The starting design is a 126-residue nanobody that lies across the strands of a DUF6984 domain-containing protein from Pseudomonadota and reaches into the neighbouring loops.

Target sequence: MRQIDPKEKRLIAFLALAGGVQLSLPARQRVWVVNQEMGSIRADYCPAGCRVLSVASHEFEDDDEVPIIASLLLTEDGRFGELDFWKINDEPIISWPVAPSL

Starting nanobody: EVQLVESGGGVVQPGGSLRLSCAASGFLDERDILYWYRQAAGIERELIASIYSADIEWYVDSVKGRFTISRDNSENTMYLQMNSLRAEDTGLYYCAKFGIGGYVFDGDYYYRELVWGQGTLVTVSS

Predicted starting complex, target first:
């Protein structure tokens, strides 16, 4: 378990905006890394049995031109639940997505 | 809970075509990630195609241009159109699904778990 990374926070904010979701993260949000190959994370209060709902996704392109889907999922009560990364050919991610500038 | 059932396998001549179907027993969320794998005898299972939503697709090089993955969420079904079949395409074909949030806790470890179908046999004879 670790604190959320600033790049992860920015990506969550980007996805929340894209999904029309109002979401506020604590300054010291703790997370579990739930998939080492993809780098997906869950909020510390949202273990594997915690129900989450996808509210936004965005396609990014990895360095090998294979799409990566980044998804924001919330708990049933609307808190940050999961930031999920999936590369569509199931290979490890080479270059993790970052929130677009501007 | 969601179960996947493949159909459409069979025996076909080289150069022939088959269309595989993968029917889900429950909802396929449009944000679920759907896969086709295949396994020839004595070889490790190979991912050959994947689809996210209706139009984000990936294919392994050996099937690119010959196979087309598609999905129909209103029917909770995914398809694999296989054209220009070759002897080396012979094998068991599996559909699989990964739902976002589908990680399983096992002791101190989280891992991704796919939901698998039972497989349908494709034989390209000659």
């Amino acid at each position: 378990m670790r604190q959320i990374d600033p790049k992860e926070k920015r990506l969550i904010a980007f996805l929340a905006l894209a999904g029309g979701v109002q979401l506020s993260l604590p300054a010291r949000q703790r997370v579990w890394v739930v998939n080492q190959e993809m780098g997906s994370i869950r909020a510390d209060y949202c273990p594997a049995g915690c129900r989450v709902l996808s509210v936004a996704s965005h396609e990014f392109e990895d360095d090998d031109e294979v799409p990566i889907i980044a998804s924001l999922l919330l708990t049933e009560d609307g808190r940050f639940g999961e930031l999920d990364f999936w590369k569509i050919n199931d290979e490890p991610i080479i270059s993790w997505p970052v929130a677009p500038s501007l | 809970e969601v179960q996947l059932v493949e159909s459409g396998g069979g025996v076909v001549q080289p150069g022939g075509s088959l269309r595989l179907s993968c029917a889900a027993s429950g909802f396929l969320d449009e944000r679920d990630i759907l896969y086709w794998y295949r396994q020839a005898a004595g070889i490790e299972r190979e991912l050959i195609a994947s689809i996210y939503s209706a139009d984000i697709e990936w294919y392994v090089d050996s099937v690119k241009g010959r196979f087309t993955i598609s999905r129909d969420n209103s029917e909770n079904t995914m398809y694999l159109q296989m054209n220009s079949l070759r002897a080396e395409d012979t094998g068991l074909y599996y559909c699989a699904k990964f739902g976002i949030g589908g990680y399983v806790f096992d002791g101190d470890y989280y891992y991704r778990e796919l939901v698998w179908g039972q497989g349908t046999l494709v034989t390209v004879s000659s």

The structures and outcomes here are all computed, and none has been checked by experiment. Residues are numbered sequentially along each chain, not by an antibody scheme.

The binder's CDR2 gathers around target I88: S50 hydrogen-bonds to its backbone while I56 and W58 lie against it. Nearby, binder Y52 bonds to target S57, and framework L47 meets target N89. In CDR1, I33 and Y35 rest on target W86, and R31 bonds to the backbone of target S54. CDR3 covers the rest, with I100 on target L73 and D84, Y103 and Y110 against target V34, and R112 in a salt bridge with target D90.

The first variant, W58→F with Y110→G, is predicted to be detrimental to binding relative to the start. The phenylalanine keeps the tryptophan's partners, target V66, I88 and N89, but the glycine gives up the tyrosine's contacts with target V34 and A48. The pose shifts, and binder I56 leaves target I69. Either mutation could be responsible.

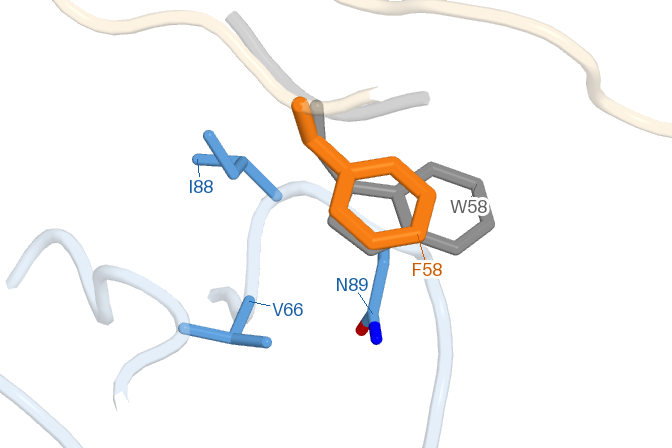
W58→F beside target V66, I88 and N89, with the old side chain in gray, the new one in orange and target residues in blue. Here and below, any dashes link polar atoms that lie close in one sampled model; the discussion ignores those that don't recur across predictions.

Consider S50→D with F105→L. Predicted affinity is greatly lowered, and the binder can no longer be placed reliably. Binder F105 only grazes target A48, whereas S50 bonds to the backbone of target I88. A carboxylate may be unwelcome there, close to target D90, though this pair cannot prove it.

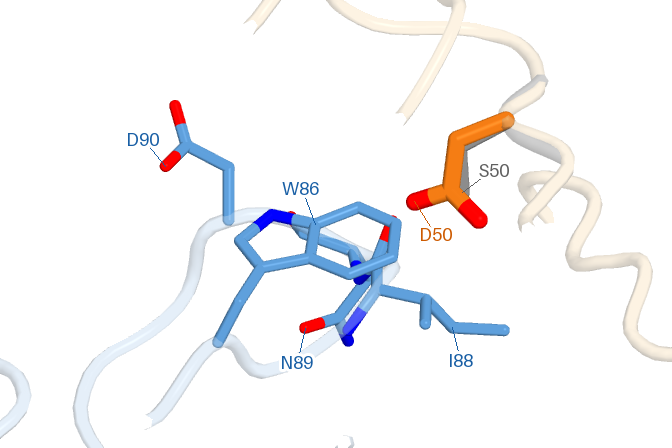
S50→D, laid onto the earlier pose, near target W86, I88, N89 and D90.

With W58→L alone, predicted affinity falls steeply, and no dependable pose emerges. Leucine is still hydrophobic, but it probably cannot span target V66, I88 and N89 as a broad, flat ring does.

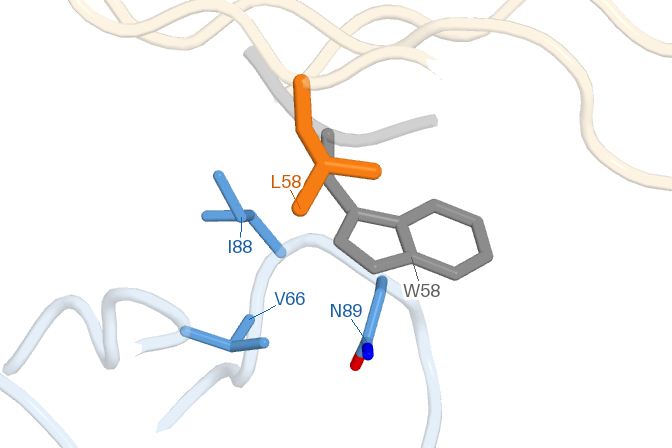
W58→L beside target V66, I88 and N89.

The W58→S mutation severely compromises modelled affinity too, again leaving the pose uncertain. A small polar side chain offers little to cover target V66 and I88, which supports the idea that this patch needs an aromatic face.

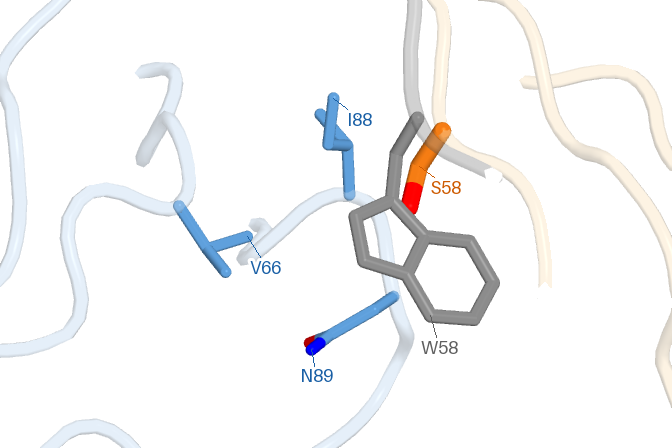
W58→S with target V66, I88 and N89.

S50→T with G101→R is expected to be highly detrimental to binding, and yields no convincing complex. Threonine keeps the hydroxyl but adds a methyl beside target I88. Arginine puts a long, charged chain where glycine just brushes target R42, V52, L73 and E82. Crowding is plausible at either site.

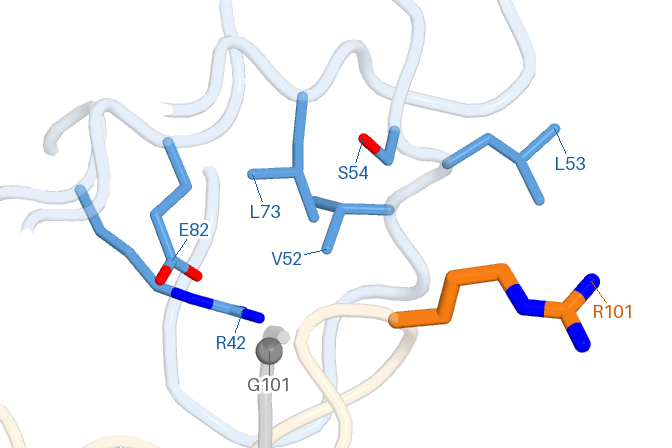
G101→R, laid onto the earlier pose, among target R42, V52, L73 and E82.

Take D106→Y. Predicted affinity is neither appreciably raised nor lowered. Neither side chain makes a lasting contact with the target, which probably explains why so different a residue is tolerated. Binder I56 loses touch with target I69 at no evident cost, and the start remains the best design so far.

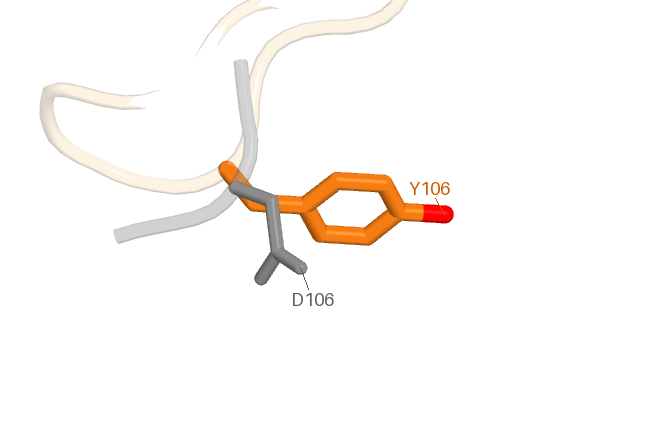
D106→Y, with no target residue close enough to draw.

With F98→R and Y110→G, predicted affinity rises sharply. Binder F98 has no stable partner, but the arginine lies against target W86 and forms a salt bridge with D90. That suits an aromatic ring beside an acid, since one side chain supplies both packing and charge. The glycine again surrenders target V34 and A48. As the pose shifts, binder Y35 moves its hydrogen bond from target W86 to D90, and binder I33 gains target I88.

The arginine looks the likelier cause, although the glycine may help CDR3 rearrange. Both are carried forward as the best design so far. In this pose binder R112 pairs with target D84 and rests on W86, while binder Y111 touches target V34 and bonds to E82 and D84.

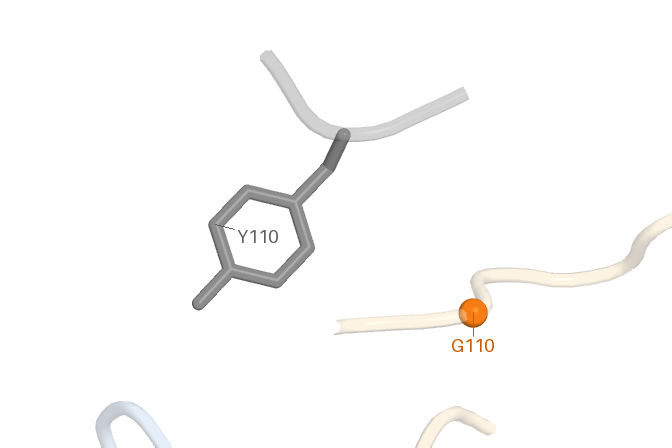
Y110→G, with the old binder laid onto the new pose and no target residue near enough to draw.

The Y35→R mutation badly compromises predicted affinity. In place of the tyrosine's hydrogen bond and packing with target D90, arginine makes a salt bridge to it, contacts W86 and bonds to the I88 backbone. Those local contacts do not explain the result. The cost may lie elsewhere, as binder I33 loses target I88 and binder Y111 loses its bonds to target E82 and D84.

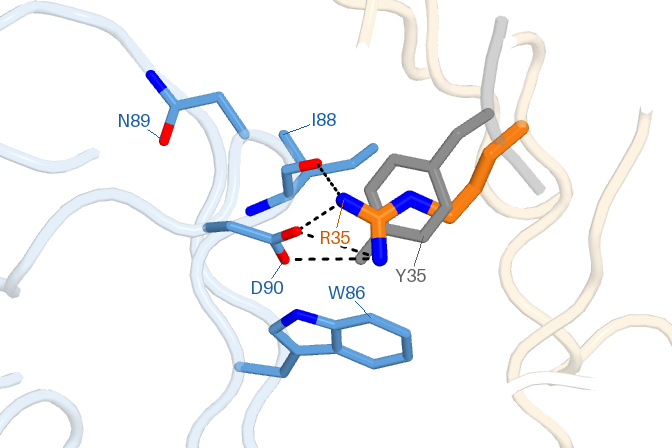
Y35→R among target W86, I88, N89 and D90.

Y35→T with G101→V is predicted to be very damaging to binding. Threonine no longer reaches target D90, while valine trades the glycine's slight contact with target L73 for packing on R51. The binder shifts, gaining a backbone bond from its I100 to target S54 but losing the bond from its Y52 to target S57. The two mutations' shares cannot be separated.

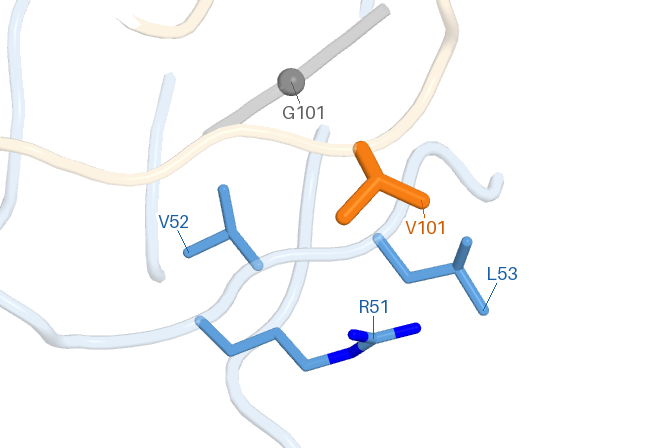
G101→V near target R51, V52 and L53, with the old binder laid onto the new pose.

Consider R31→N with R98→F. Computed affinity is far lower than for the best design so far. Asparagine loses the bond to the backbone of target S54, and phenylalanine touches target W86 but cannot pair with D90. The pose shifts, and binder Y35 returns its hydrogen bond to target W86. This hints that binder R98 organises the contacts around target D90, though the CDR1 mutation may also contribute.

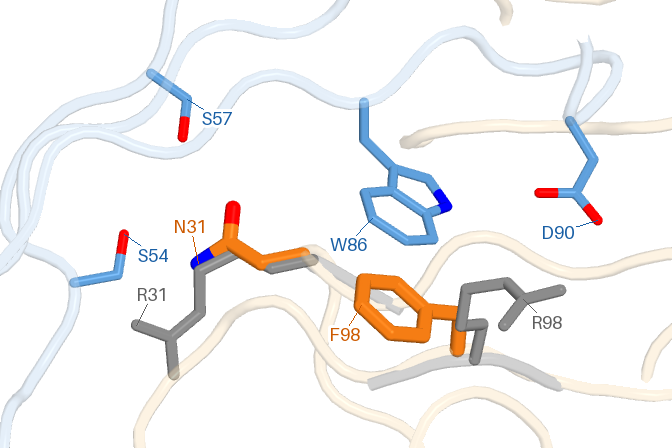
R31→N and R98→F with target S54, S57, W86 and D90.

With I33→F, predicted affinity falls. The ring keeps target W86 but exchanges I88 for I69. Binder Y35 gains a bond to target W86, while binder Y111 loses its bond to target D84. The smaller, branched isoleucine seems to fit this hydrophobic spot with less disturbance.

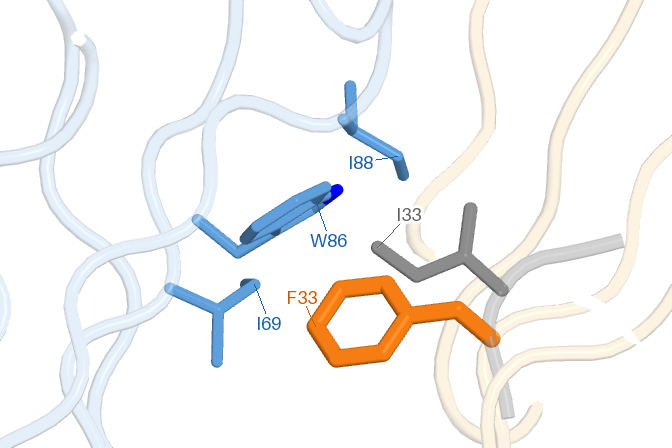
I33→F against target I69, W86 and I88.

Together, G101→V and R112→H compromise modelled affinity. The valine merely skims target S54. Histidine preserves the packing on target W86 but replaces the salt bridge to D84 with a hydrogen bond, and binder Y111 leaves target V34. Losing the charge is a reasonable explanation, without clearing the valine.

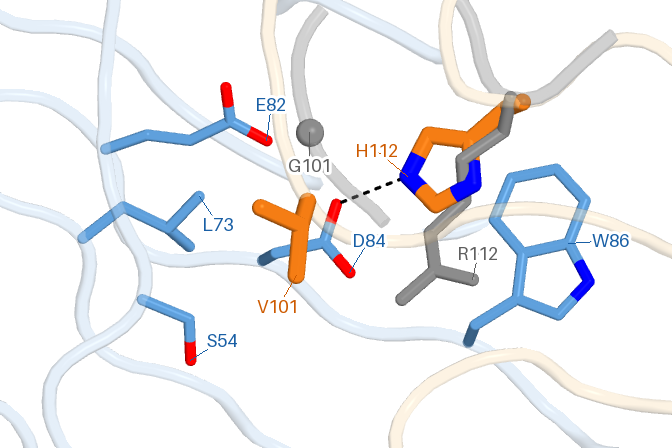
R112→H and G101→V with target S54, L73, E82, D84 and W86.

I33→V with Y52→D is expected to be strongly detrimental to binding, and no trustworthy pose remains. Valine trims the side chain that meets target W86 and I88. Aspartate removes a tyrosine that bonds to target S57 and covers I69, and brings negative charge near target E59. That looks the harsher change, but neither is tested alone.

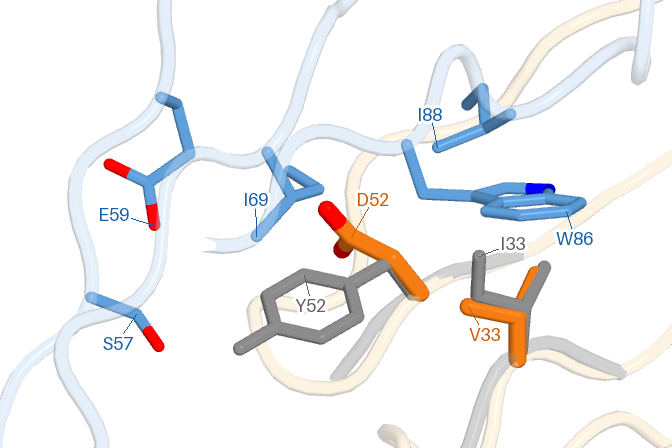
Y52→D and I33→V, laid onto the earlier pose, with target S57, E59, I69, W86 and I88.

Take R98→I with I100→Y. Predicted affinity is greatly reduced. Isoleucine at 98 keeps target W86 without the salt bridge, and in the shifted pose binder Y35 also lets go of target D90. Tyrosine at 100 offers no visible compensation: of the light contacts with target S54, S71, L73 and D84, only the first survives.

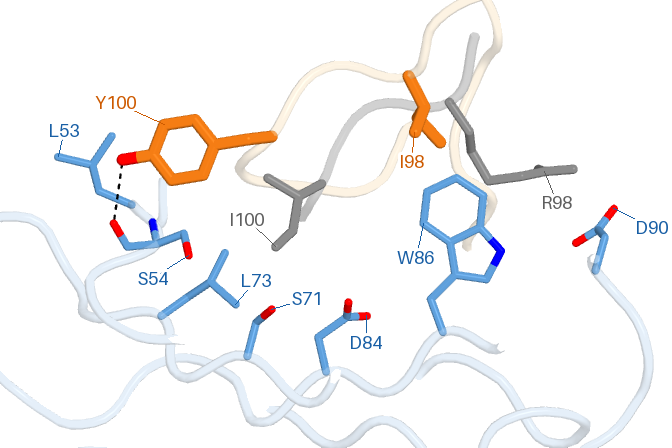
I100→Y and R98→I with target S54, L73, D84, W86 and D90.

With R98→W alone, predicted affinity drops steeply. Tryptophan still lies on target W86, yet the salt bridge goes, the pose shifts and binder Y35 again loses target D90. This isolates the position, and suggests that even a large ring cannot substitute for the charge.

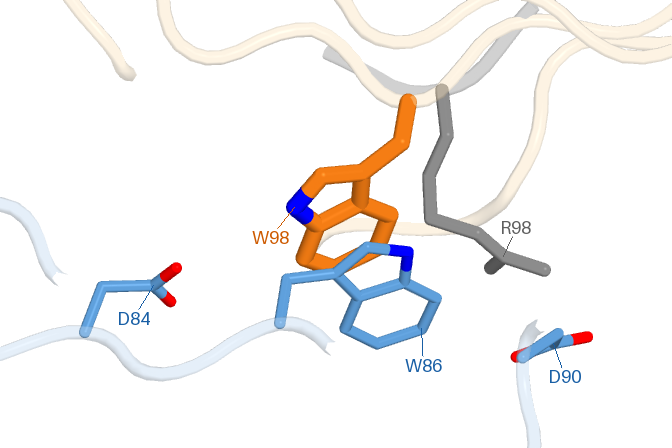
R98→W beside target D84, W86 and D90.

The R112→W mutation severely weakens computed binding. The salt bridge to target D84 and the packing on W86 both disappear, leaving only a glancing contact with E82. Binder Y52 also loses its bond to target S57. A bulky neutral ring appears poorly suited to this acidic patch.

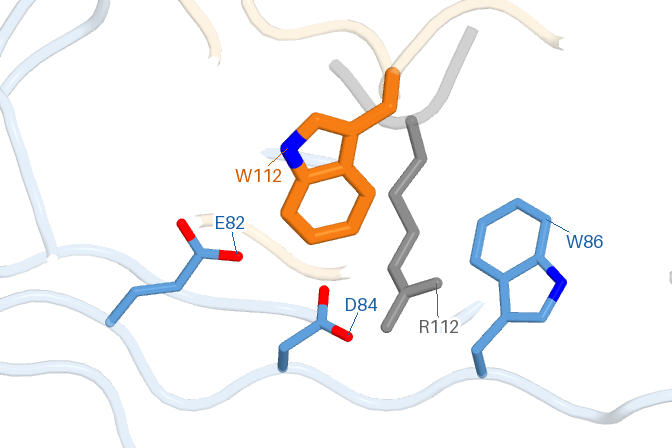
R112→W near target E82, D84 and W86.

R98→N is predicted to be highly detrimental to binding. Asparagine touches target W86 but makes no salt bridge with D90. The pose shifts, and binder Y111 loses target V34 and E82. Every replacement for binder R98 keeps target W86 and still fares much worse, pointing to reach and positive charge as what matters.

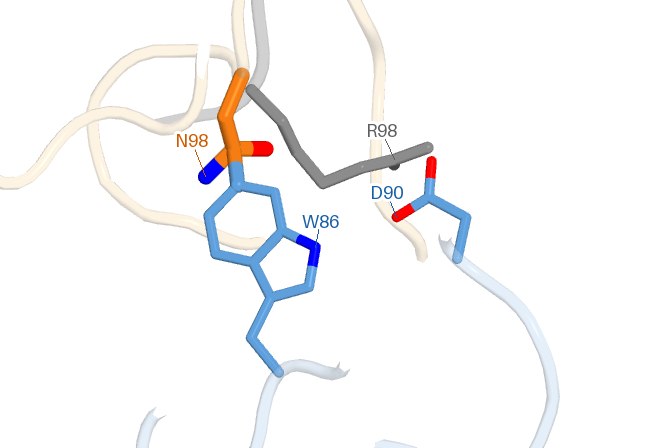
R98→N beside target W86 and D90.

Consider Y111→R. Predicted affinity is raised relative to the best design so far, and the mutation is kept. The tyrosine's contacts with target V34, E82 and D84 give way to packing on target W86 and a bond from the arginine's backbone to D84. The backbone of binder G110 now bonds to target E82, while binder R112 releases target D84 and W86. No new salt bridge appears, so the gain may come from reseating the loop with its main chain against the acids.

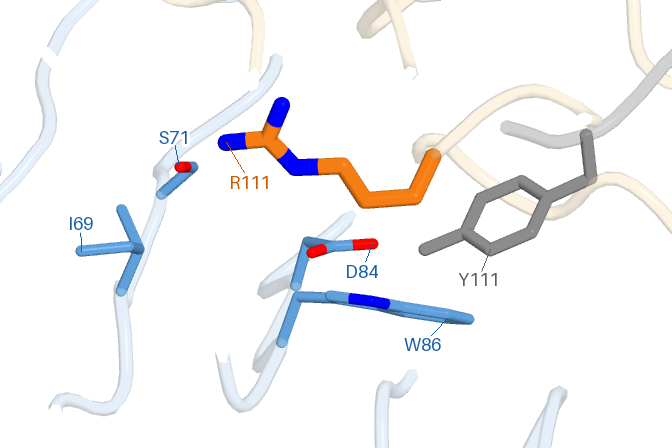
Y111→R with target I69, S71, D84 and W86, the old binder laid onto the new pose.

The best design overall carries F98→R, Y110→G and Y111→R. It is predicted to bind far better than the start, with a confidently modelled interface.

Final nanobody: EVQLVESGGGVVQPGGSLRLSCAASGFLDERDILYWYRQAAGIERELIASIYSADIEWYVDSVKGRFTISRDNSENTMYLQMNSLRAEDTGLYYCAKRGIGGYVFDGDYGRRELVWGQGTLVTVSS

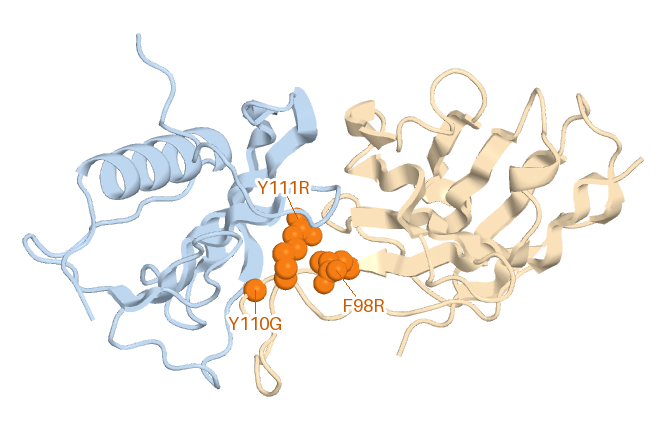
The whole final complex, with the target in pale blue, the binder in pale orange and the side chains that differ from the start as orange spheres.

The predictions favor a binder that covers target W86 and I88 while satisfying the nearby acids E82, D84 and D90. On the binder, that means arginine at 98 to span target W86 and D90, tyrosine at 35 to bond to that same aspartate, and arginine at 111 against target W86, with the backbone of 110 and 111 meeting the other acids. The hydrophobic side is best served by binder W58 over target V66, I88 and N89, and by a branched I33. Binder R31, S50 and Y52 supply hydrogen bonds that seem worth keeping, though each is changed only alongside another mutation.

The predictions argue against a small or non-aromatic residue at binder position 58, a neutral one at 98, phenylalanine at 33, tryptophan at 112 while that position engages target D84, and, less certainly, acids at 50 or 52 and bulk at 101. Nor do they reward positive charge wherever it meets an acid: arginine at either 35 or 98 reaches target D90, but only at 98 is it favored.